A tryptophan sits on a strand of the Tox-PL-2 domain-containing protein from Chryseobacterium, offering a broad, flat ring for a binder to lean on. Two tyrosines, a phenylalanine and a glutamate share the site. Here we follow a helical minibinder of 79 residues as it is mutated against this surface, with each mutant built from the running best and compared with it. All structures and binding changes are computed predictions, not laboratory measurements.

The target sequence is: MPSSFKKIYQCKEFATELMTRMTGQGMKGEMVALKSDTGYIWSETLGRNISTNGDHVGVKVGNMIYDNMFPKGVPYNQWLYDLGVGFPKMQPPIVTPF

The starting binder is: SLSERRRQRRLRRRLLRLLRRLERRSSDEEAKAIIAHMIARLEARPDAINRSFRAQVEQLAGVDPEAYEEIRAVIRESQ

The two are predicted to dock like this:
């Protein structure tokens, strides 16, 4: 499998594992889900698609968000810009507190 | 510079016209999705013709080579 394909399918695993560890430590956060109706999510920073099924997810803690592509975190507004949130066909993010 | 900004606006307009035509013409759903994203970037952002955009053009080369070559030609002519 191509490495970019593996990373795309790992976004849920990364986010779920981080949420599980945080919940076990009594930490609070937000699961942020993205959905592109084009079936693709392109990262400006990485210069490639990070999703080919239109789905992506990250864990937001304060002003930072963590995902499988940026596991050390990036500012939330930078992540939104990087992934094309606000474009036609990109649904508004779905934010689920935990 | 003002001169560079004018050149970029002209290139943006040419690319949008071409991309819309290519999207309509393409029968490949993957190519259509890539082209639609390129259109969205150019419509939404004044600085959209950047390194990342050029990388996305290269991605199209393996999916719709004719579209790739037409886009590449327009970019090359603007330099």
């Amino acid at each position: 499998m191509p490495s970019s394909f593996k990373k795309i399918y790992q976004c849920k695993e990364f986010a779920t594992e981080l949420m599980t560890r945080m919940t076990g430590q009594g930490m609070k956060g937000e699961m942020v889900a993205l959905k592109s109706d084009t079936g693709y999510i392109w990262s400006e920073t990485l210069g490639r698609n990070i999703s080919t099924n239109g789905d992506h997810v990250g864990v937001k803690v304060g002003n930072m968000i963590y995902d499988n592509m940026f596991p050390k975190g990036v500012p939330y507004n930078q992540w939104l810009y990087d992934l094309g949130v606000g474009f036609p066909k990109m649904q508004p993010p779905i934010v689920t507190p935990f | 510079s003002l001169s560079e900004r004018r050149r970029q606006r002209r290139l943006r307009r040419r690319l949008l016209r071409l991309l819309r035509r290519l999207e309509r013409r393409s029968s490949d759903e993957e190519a259509k999705a890539i082209i639609a994203h390129m259109i969205a970037r150019l419509e939404a952002r004044p600085d959209a013709i950047n390194r990342s955009f050029r990388a996305q053009v290269e991605q199209l080369a393996g999916v719709d080579p004719e579209a790739y070559e037409e886009i590449r030609a327009v970019i090359r002519e603007s330099q």

At the outset, the binder's second helix lies against the target's Tyr40, Trp42, Glu44 and Phe87. The loop that follows reaches the target's Tyr81, and the third helix comes back across Trp42 and Glu44.

## Arg45 to Asn

The binder's loop residue Arg45 forms a salt bridge with target Glu44, hydrogen-bonds to the backbone of target Tyr81, and rests against Tyr81 and Phe87. Does Arg45 to Asn undermine what the starting design does well?

Yes, predicted binding falls, and the mutant has no reliable pose on the target. Asparagine is neutral and much shorter, so it probably cannot span the same partners.

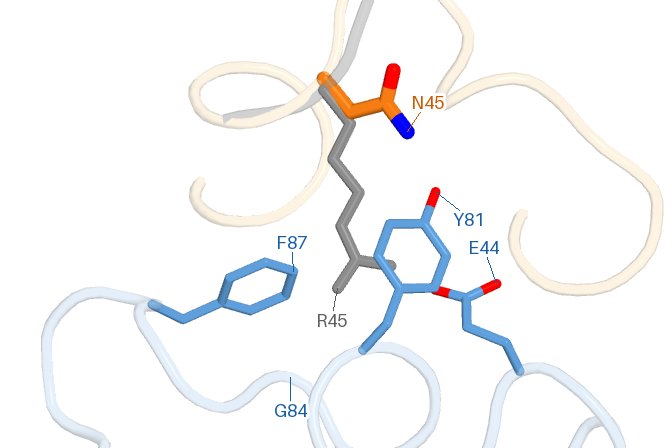
Arg45 to Asn is overlaid on the earlier pose, with the old side chain gray, the new one orange, and target Glu44, Tyr81, Gly84 and Phe87 blue. These views use one predicted model apiece and draw its polar contacts as dashes; the text goes by what most predictions agree on, which may be fewer bonds.

## Asp47 to Ser

In the same binder loop, Asp47 only grazes target Tyr81. Would Asp47 to Ser be expected to raise or lower binding?

Lower it, most likely. The binder's placement becomes uncertain, which so faint an original contact does little to explain.

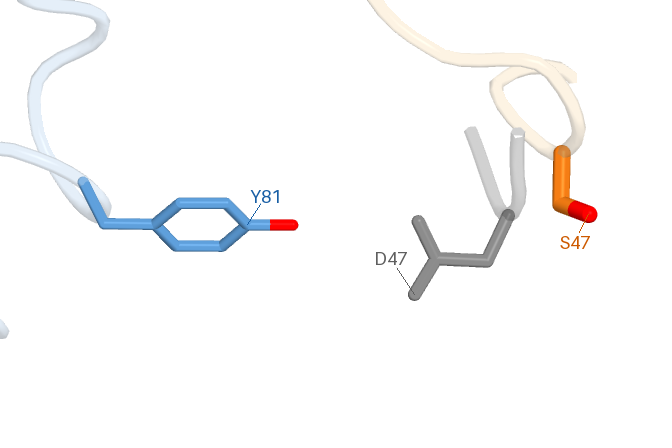
Asp47 to Ser is shown with target Tyr81.

## Asp47 to Tyr

Asp47 to Tyr puts an aromatic ring at that same binder position, on the fringe of target Tyr81. Might this mutant bind more poorly?

No, predicted binding is similar, and the starting design stays. The tyrosine finds no lasting contact. Since it is neutral and tolerated, lost charge alone seems unlikely to explain the serine result.

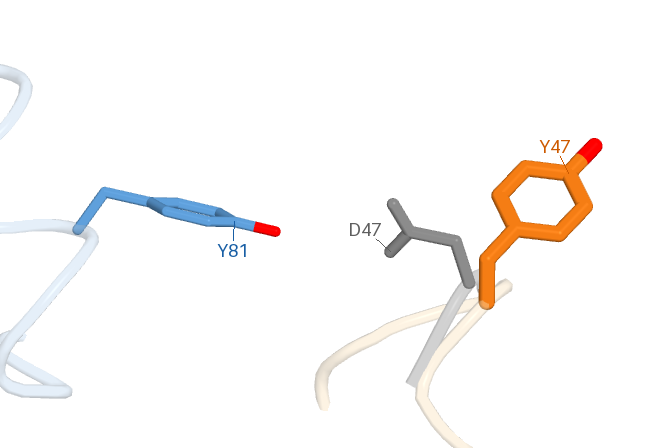
Asp47 to Tyr is shown with target Tyr81.

## Arg41 to Tyr

On the binder's second helix, Arg41 pairs with the negative charge of target Glu44 and leans on target Phe87. Does the Arg41 to Tyr mutant bind more tightly than the running best?

No, modelled binding is weaker, with no clear docking position. A tyrosine could plausibly lie against a phenylalanine, but it cannot replace a salt bridge.

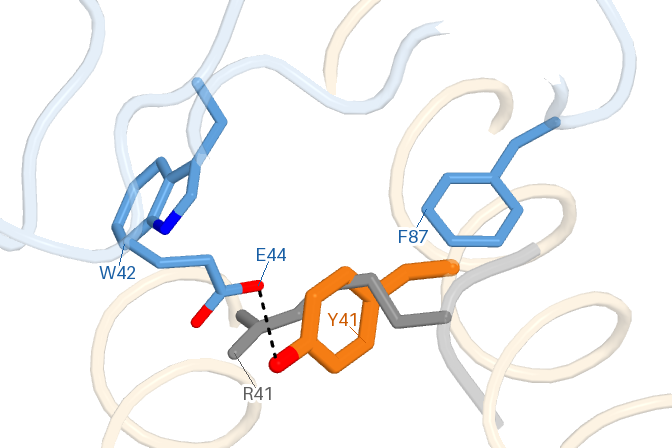
Arg41 to Tyr appears beside target Trp42, Glu44 and Phe87.

## Ser52 to Glu

Ser52, on the binder's third helix, tucks against target Glu44 and hydrogen-bonds to both it and Trp42. Would the Ser52 to Glu mutant outcompete the running best?

No, it is predicted to lose, and no convincing complex emerges. The likely trouble is that a small hydroxyl gives way to a longer, negative side chain right beside the target's own glutamate.

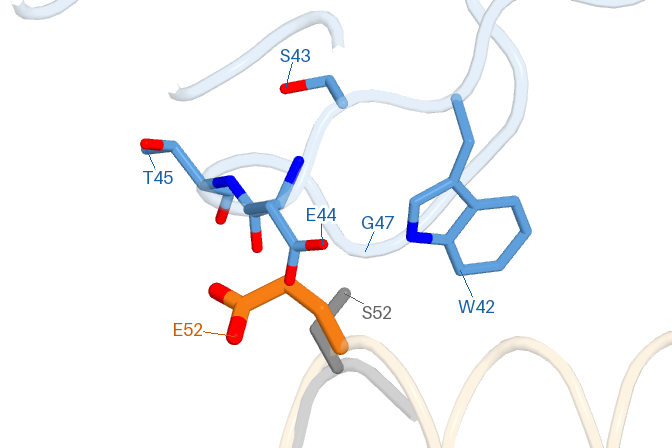
Ser52 to Glu is laid onto the earlier pose among target Trp42, Ser43, Glu44, Thr45 and Gly47.

## Glu29 to Pro and Arg51 to Glu

Neither Glu29, on the binder's second helix, nor Arg51, on its third, keeps a steady hold on the target. Do Glu29 to Pro and Arg51 to Glu together make it bind better?

Yes, predicted binding goes up, and both mutations enter the running best. Pro29 just brushes target Tyr40, while Glu51 has no lasting contact, so the interface explains little. Proline can steady the start of a helix, but this pair does not show which mutation helps.

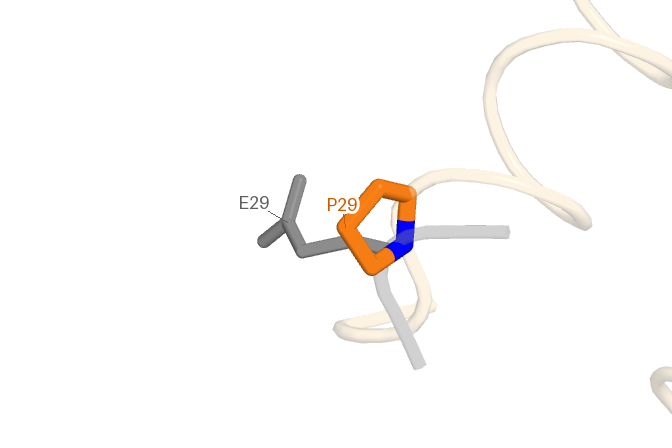
Glu29 to Pro is shown with no target residue close enough to draw.

## Arg45 to Gln and Gln59 to Leu

The binder's Arg45 engages target Glu44, Tyr81 and Phe87, while Gln59, on its third helix, rests on target Trp42. Do Arg45 to Gln and Gln59 to Leu undermine the running best?

Yes, predicted binding drops sharply, and the binder cannot be placed with confidence. Losing arginine's reach and charge would fit the asparagine result, although the leucine may contribute too.

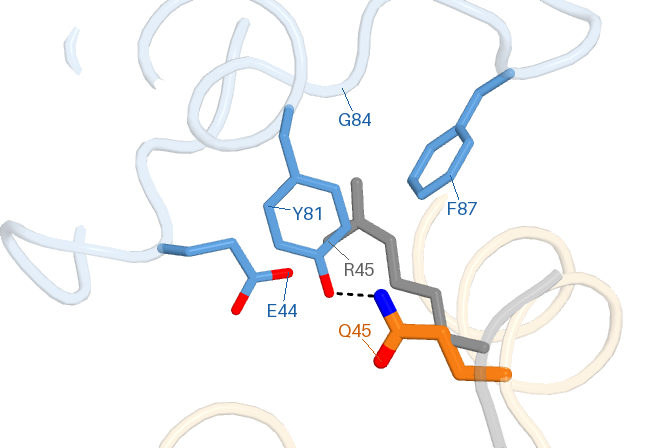
Arg45 to Gln appears with target Glu44, Tyr81, Gly84 and Phe87.

## Glu51 to Lys

The binder's recently acquired Glu51 has no steady partner on the target. Would Glu51 to Lys be expected to raise or lower binding?

Raise it, most likely, so Lys51 joins Pro29 in the running best. The lysine makes no steady contact either. Restoring a positive charge may suit the neighborhood of target Glu44 from a distance, which would mean that the earlier pair gained despite its glutamate.

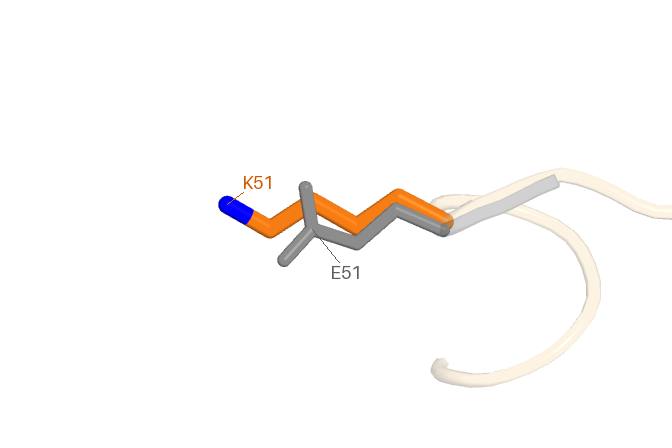
Glu51 to Lys is shown with no target residue near enough to include.

## Arg45 to Lys and Gln59 to Met

In this running best, binder Arg45 keeps its hydrogen bond to the target's Tyr81 backbone and its packing against Tyr81 and Phe87, but lacks the salt bridge. Binder Gln59 only skims target Trp42 and Asn49. Might Arg45 to Lys with Gln59 to Met bind more poorly?

Yes, far poorer binding is expected, with no dependable pose. Lysine keeps the charge, which hints that arginine's flat, hydrogen-bonding guanidinium group matters. The methionine's effect cannot be separated out, however.

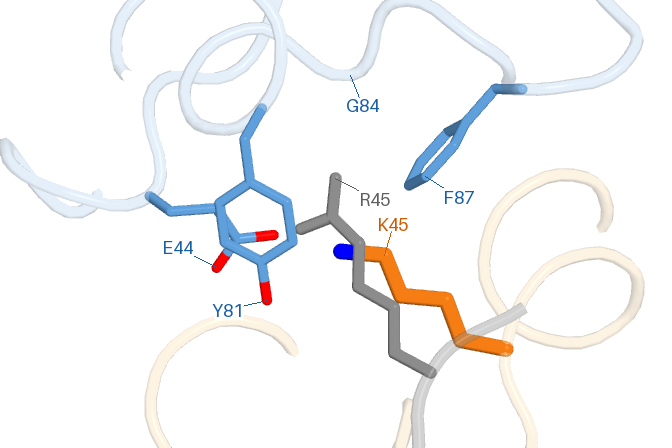
Arg45 to Lys is drawn with target Glu44, Tyr81, Gly84 and Phe87.

## Ala33 to Ile and Arg45 to Gln

Ala33, on the binder's second helix, sits against target Tyr40, and binder Arg45 holds target Tyr81 and Phe87. Does combining Ala33 to Ile with Arg45 to Gln tighten binding?

No, computed binding is much weaker, and the pose is unresolved. The missing arginine is again a suspect, though a branched isoleucine might also crowd the tyrosine.

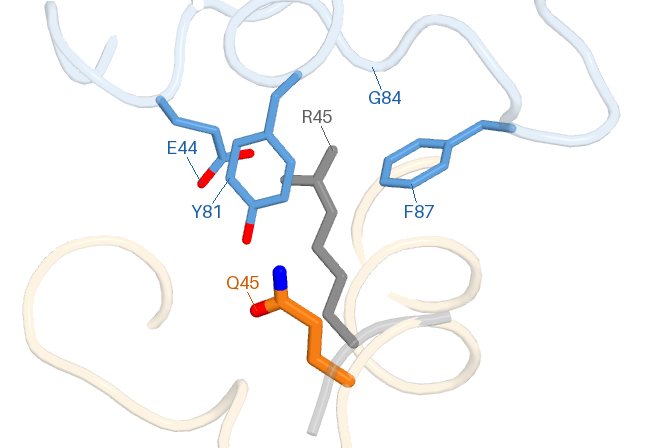
Arg45 to Gln is overlaid on the earlier pose with target Glu44, Tyr81, Gly84 and Phe87.

## Ala44 to Ile and Asn50 to Asp

Ala44 ends the binder's second helix against target Phe87, and Asn50, in its loop, lightly touches target Glu44. Would a mutant with Ala44 to Ile and Asn50 to Asp outcompete the running best?

No, it would be expected to lose. Ile44 still meets Phe87, while Asp50 has no steady contact. Binder Arg45 regains its salt bridge to target Glu44 and binder Ser52 gains a hydrogen bond to that residue's backbone, but target Trp42 loses its hydrogen bond with Ser52 and its packing with binder Ala55. Added bulk or charge repulsion may be nudging the third helix off the tryptophan.

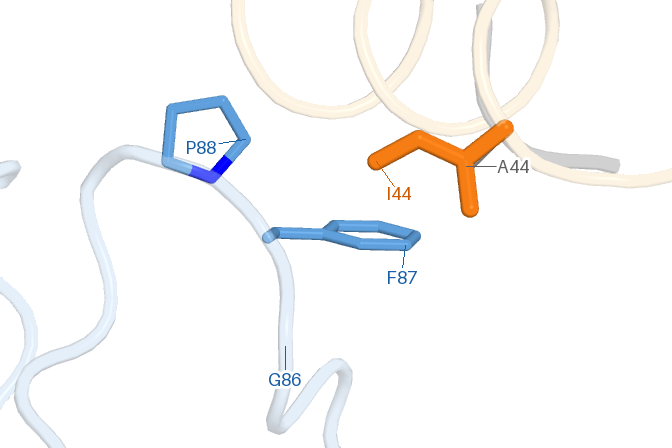
Ala44 to Ile appears beside target Gly86, Phe87 and Pro88.

## His37 to Asn

From the middle of the binder's second helix, His37 contacts both Trp42 and Phe87 of the target. Does His37 to Asn improve binding?

No, it is predicted to bind far worse. Asn37 scarcely reaches either ring, and the return of binder Arg45's salt bridge to target Glu44 does not compensate. Histidine's ring probably fills a space between the two aromatics that a small amide leaves open.

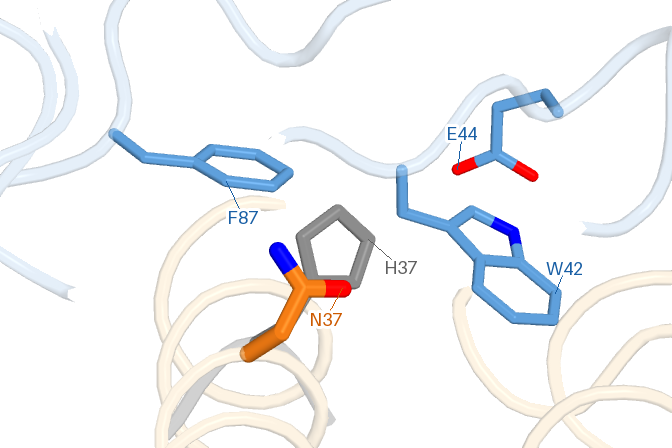
His37 to Asn is shown with target Trp42, Glu44 and Phe87.

## Glu30 to Leu and Arg45 to Phe

Glu30, on the binder's second helix, lies along target Tyr40, while binder Arg45 meets target Tyr81 and Phe87. Do Glu30 to Leu and Arg45 to Phe undermine that arrangement?

Yes, the predicted loss is large, and no trustworthy pose remains. Phenylalanine offers a flat face, but its side chain cannot hydrogen-bond to the Tyr81 backbone. That is one plausible cause, with the leucine's share unknown.

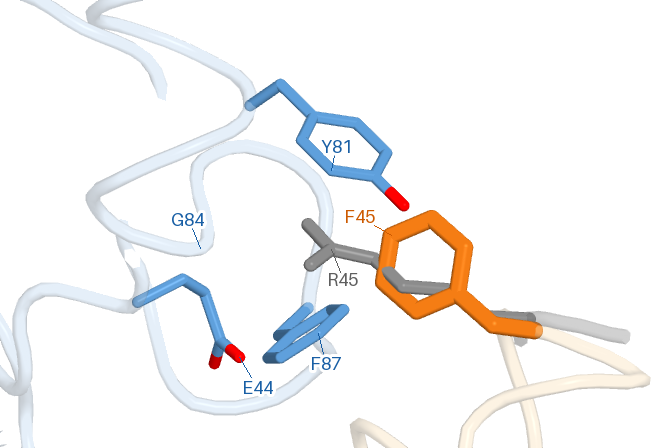
Arg45 to Phe is laid onto the earlier pose beside target Glu44, Tyr81, Gly84 and Phe87.

## Ala44 to Gly

The binder's Ala44 touches target Phe87, and its side chain is a single methyl group. Would Ala44 to Gly be expected to raise or lower binding?

Lower it, most likely, and by a lot. Gly44 loses steady contact with the target, although binder Arg45 again pairs with target Glu44. Glycine removes the methyl and tends to loosen helices, and either effect could be responsible.

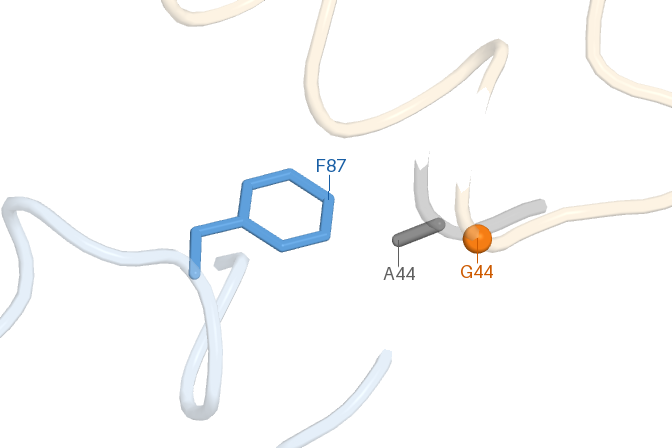
Ala44 to Gly is drawn next to target Phe87.

## Ile34 to Leu

Ile34 lies on the binder's second helix without consistently touching the target. Might the Ile34 to Leu mutant bind more poorly?

No, it is predicted to bind far better, and it becomes the running best. Leu34 now rests on target Trp42, and binder His37 gains a hydrogen bond to target Glu44. Leucine has the same atoms as isoleucine but branches one carbon farther from the backbone, which probably brings its methyl groups within reach of the ring.

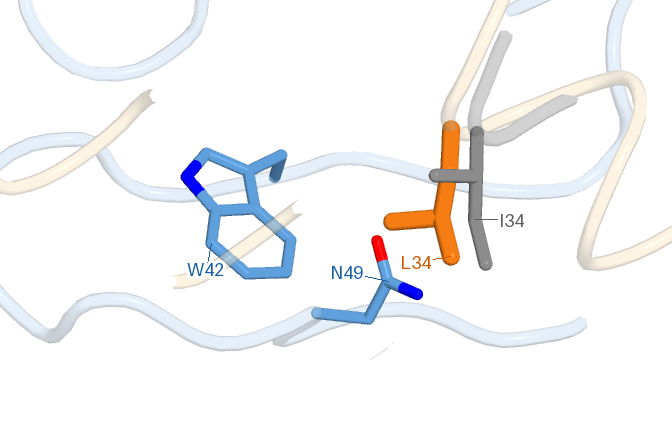
Ile34 to Leu appears with target Trp42 and Asn49.

## Arg76 to Glu

Arg76, on the binder's fourth helix, has no regular contact with the target. Does the Arg76 to Glu mutant bind more tightly than the running best?

No, predicted binding is essentially unchanged, and the arginine stays. Glu76 finds no partner either, so the position is probably too remote for its charge to matter.

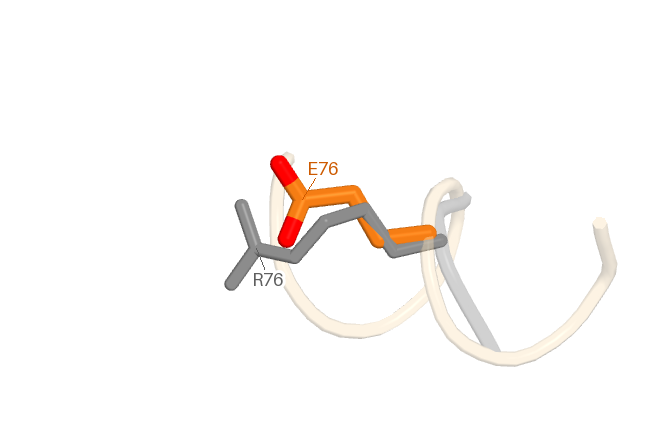
Arg76 to Glu is shown with no target residue in drawing range.

## Gln56 to Leu

Gln56, on the binder's third helix, lies against target Trp42. Would the Gln56 to Leu mutant outcompete the running best?

No, it is predicted to lose by a wide margin, with no well-defined pose. Glutamine's slimmer shape or polar tip may suit this spot better, so a greasier side chain beside a tryptophan is no guarantee of a gain.

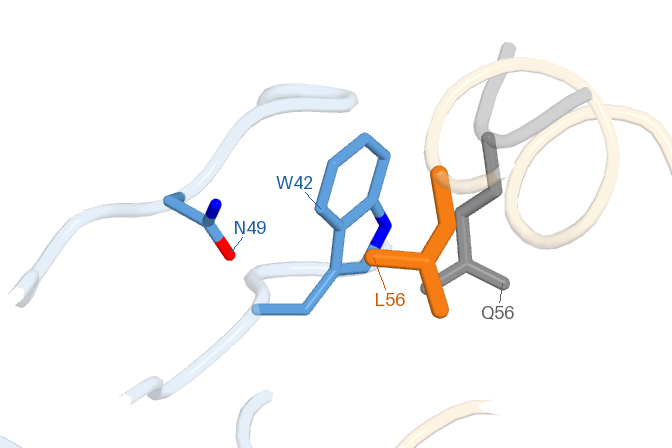
Gln56 to Leu is drawn with target Trp42 and Asn49.

## What this target wants

The best design overall carries Glu29 to Pro, Ile34 to Leu and Arg51 to Lys, the last reached by way of glutamate. It is predicted to bind far better than the start, with a confidently modelled interface.

Its sequence is: SLSERRRQRRLRRRLLRLLRRLERRSSDPEAKALIAHMIARLEARPDAINKSFRAQVEQLAGVDPEAYEEIRAVIRESQ

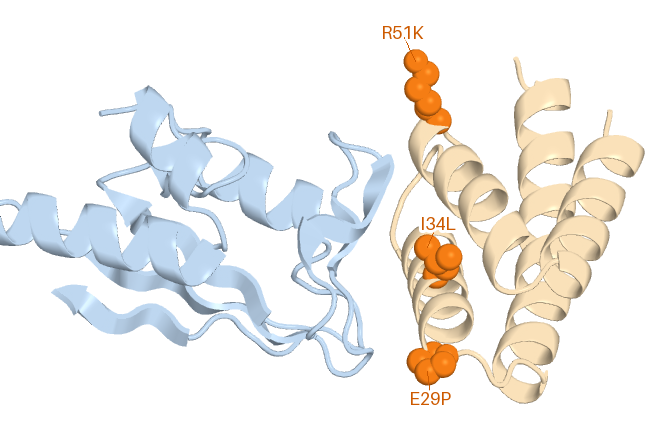
The whole final complex shows the target in pale blue and the binder in pale orange, with side chains that differ from the start as orange spheres.

The predictions favor a close fit around the target's aromatic rings. Target Trp42 is best served by leucine at binder position 34, histidine at 37, alanine at 55 and glutamine at 56. Target Phe87 takes the same histidine, small alanines at 40 and 44, and arginines at 41 and 45. Binder Glu30 and Ala33 cover target Tyr40, though neither is tested alone.

Among polar contacts, the predictions favor meeting target Glu44 with the binder's positive Arg41 and hydrogen bonds from its His37 and Ser52. They also favor arginine at binder position 45, apparently more for its packing and its bond to the target's Tyr81 backbone than for a salt bridge that comes and goes. Lysine does better than glutamate at binder position 51. Binder Glu23 pairs with target Lys89 in the final model, but no mutation probes its worth.

The predictions argue against replacing either interface arginine, shrinking the binder's His37 or Ala44, or putting serine at its position 47, glutamate at 52 or leucine at 56. What they favor is keeping the existing contacts and adding a side chain of the right shape beside the target's tryptophan.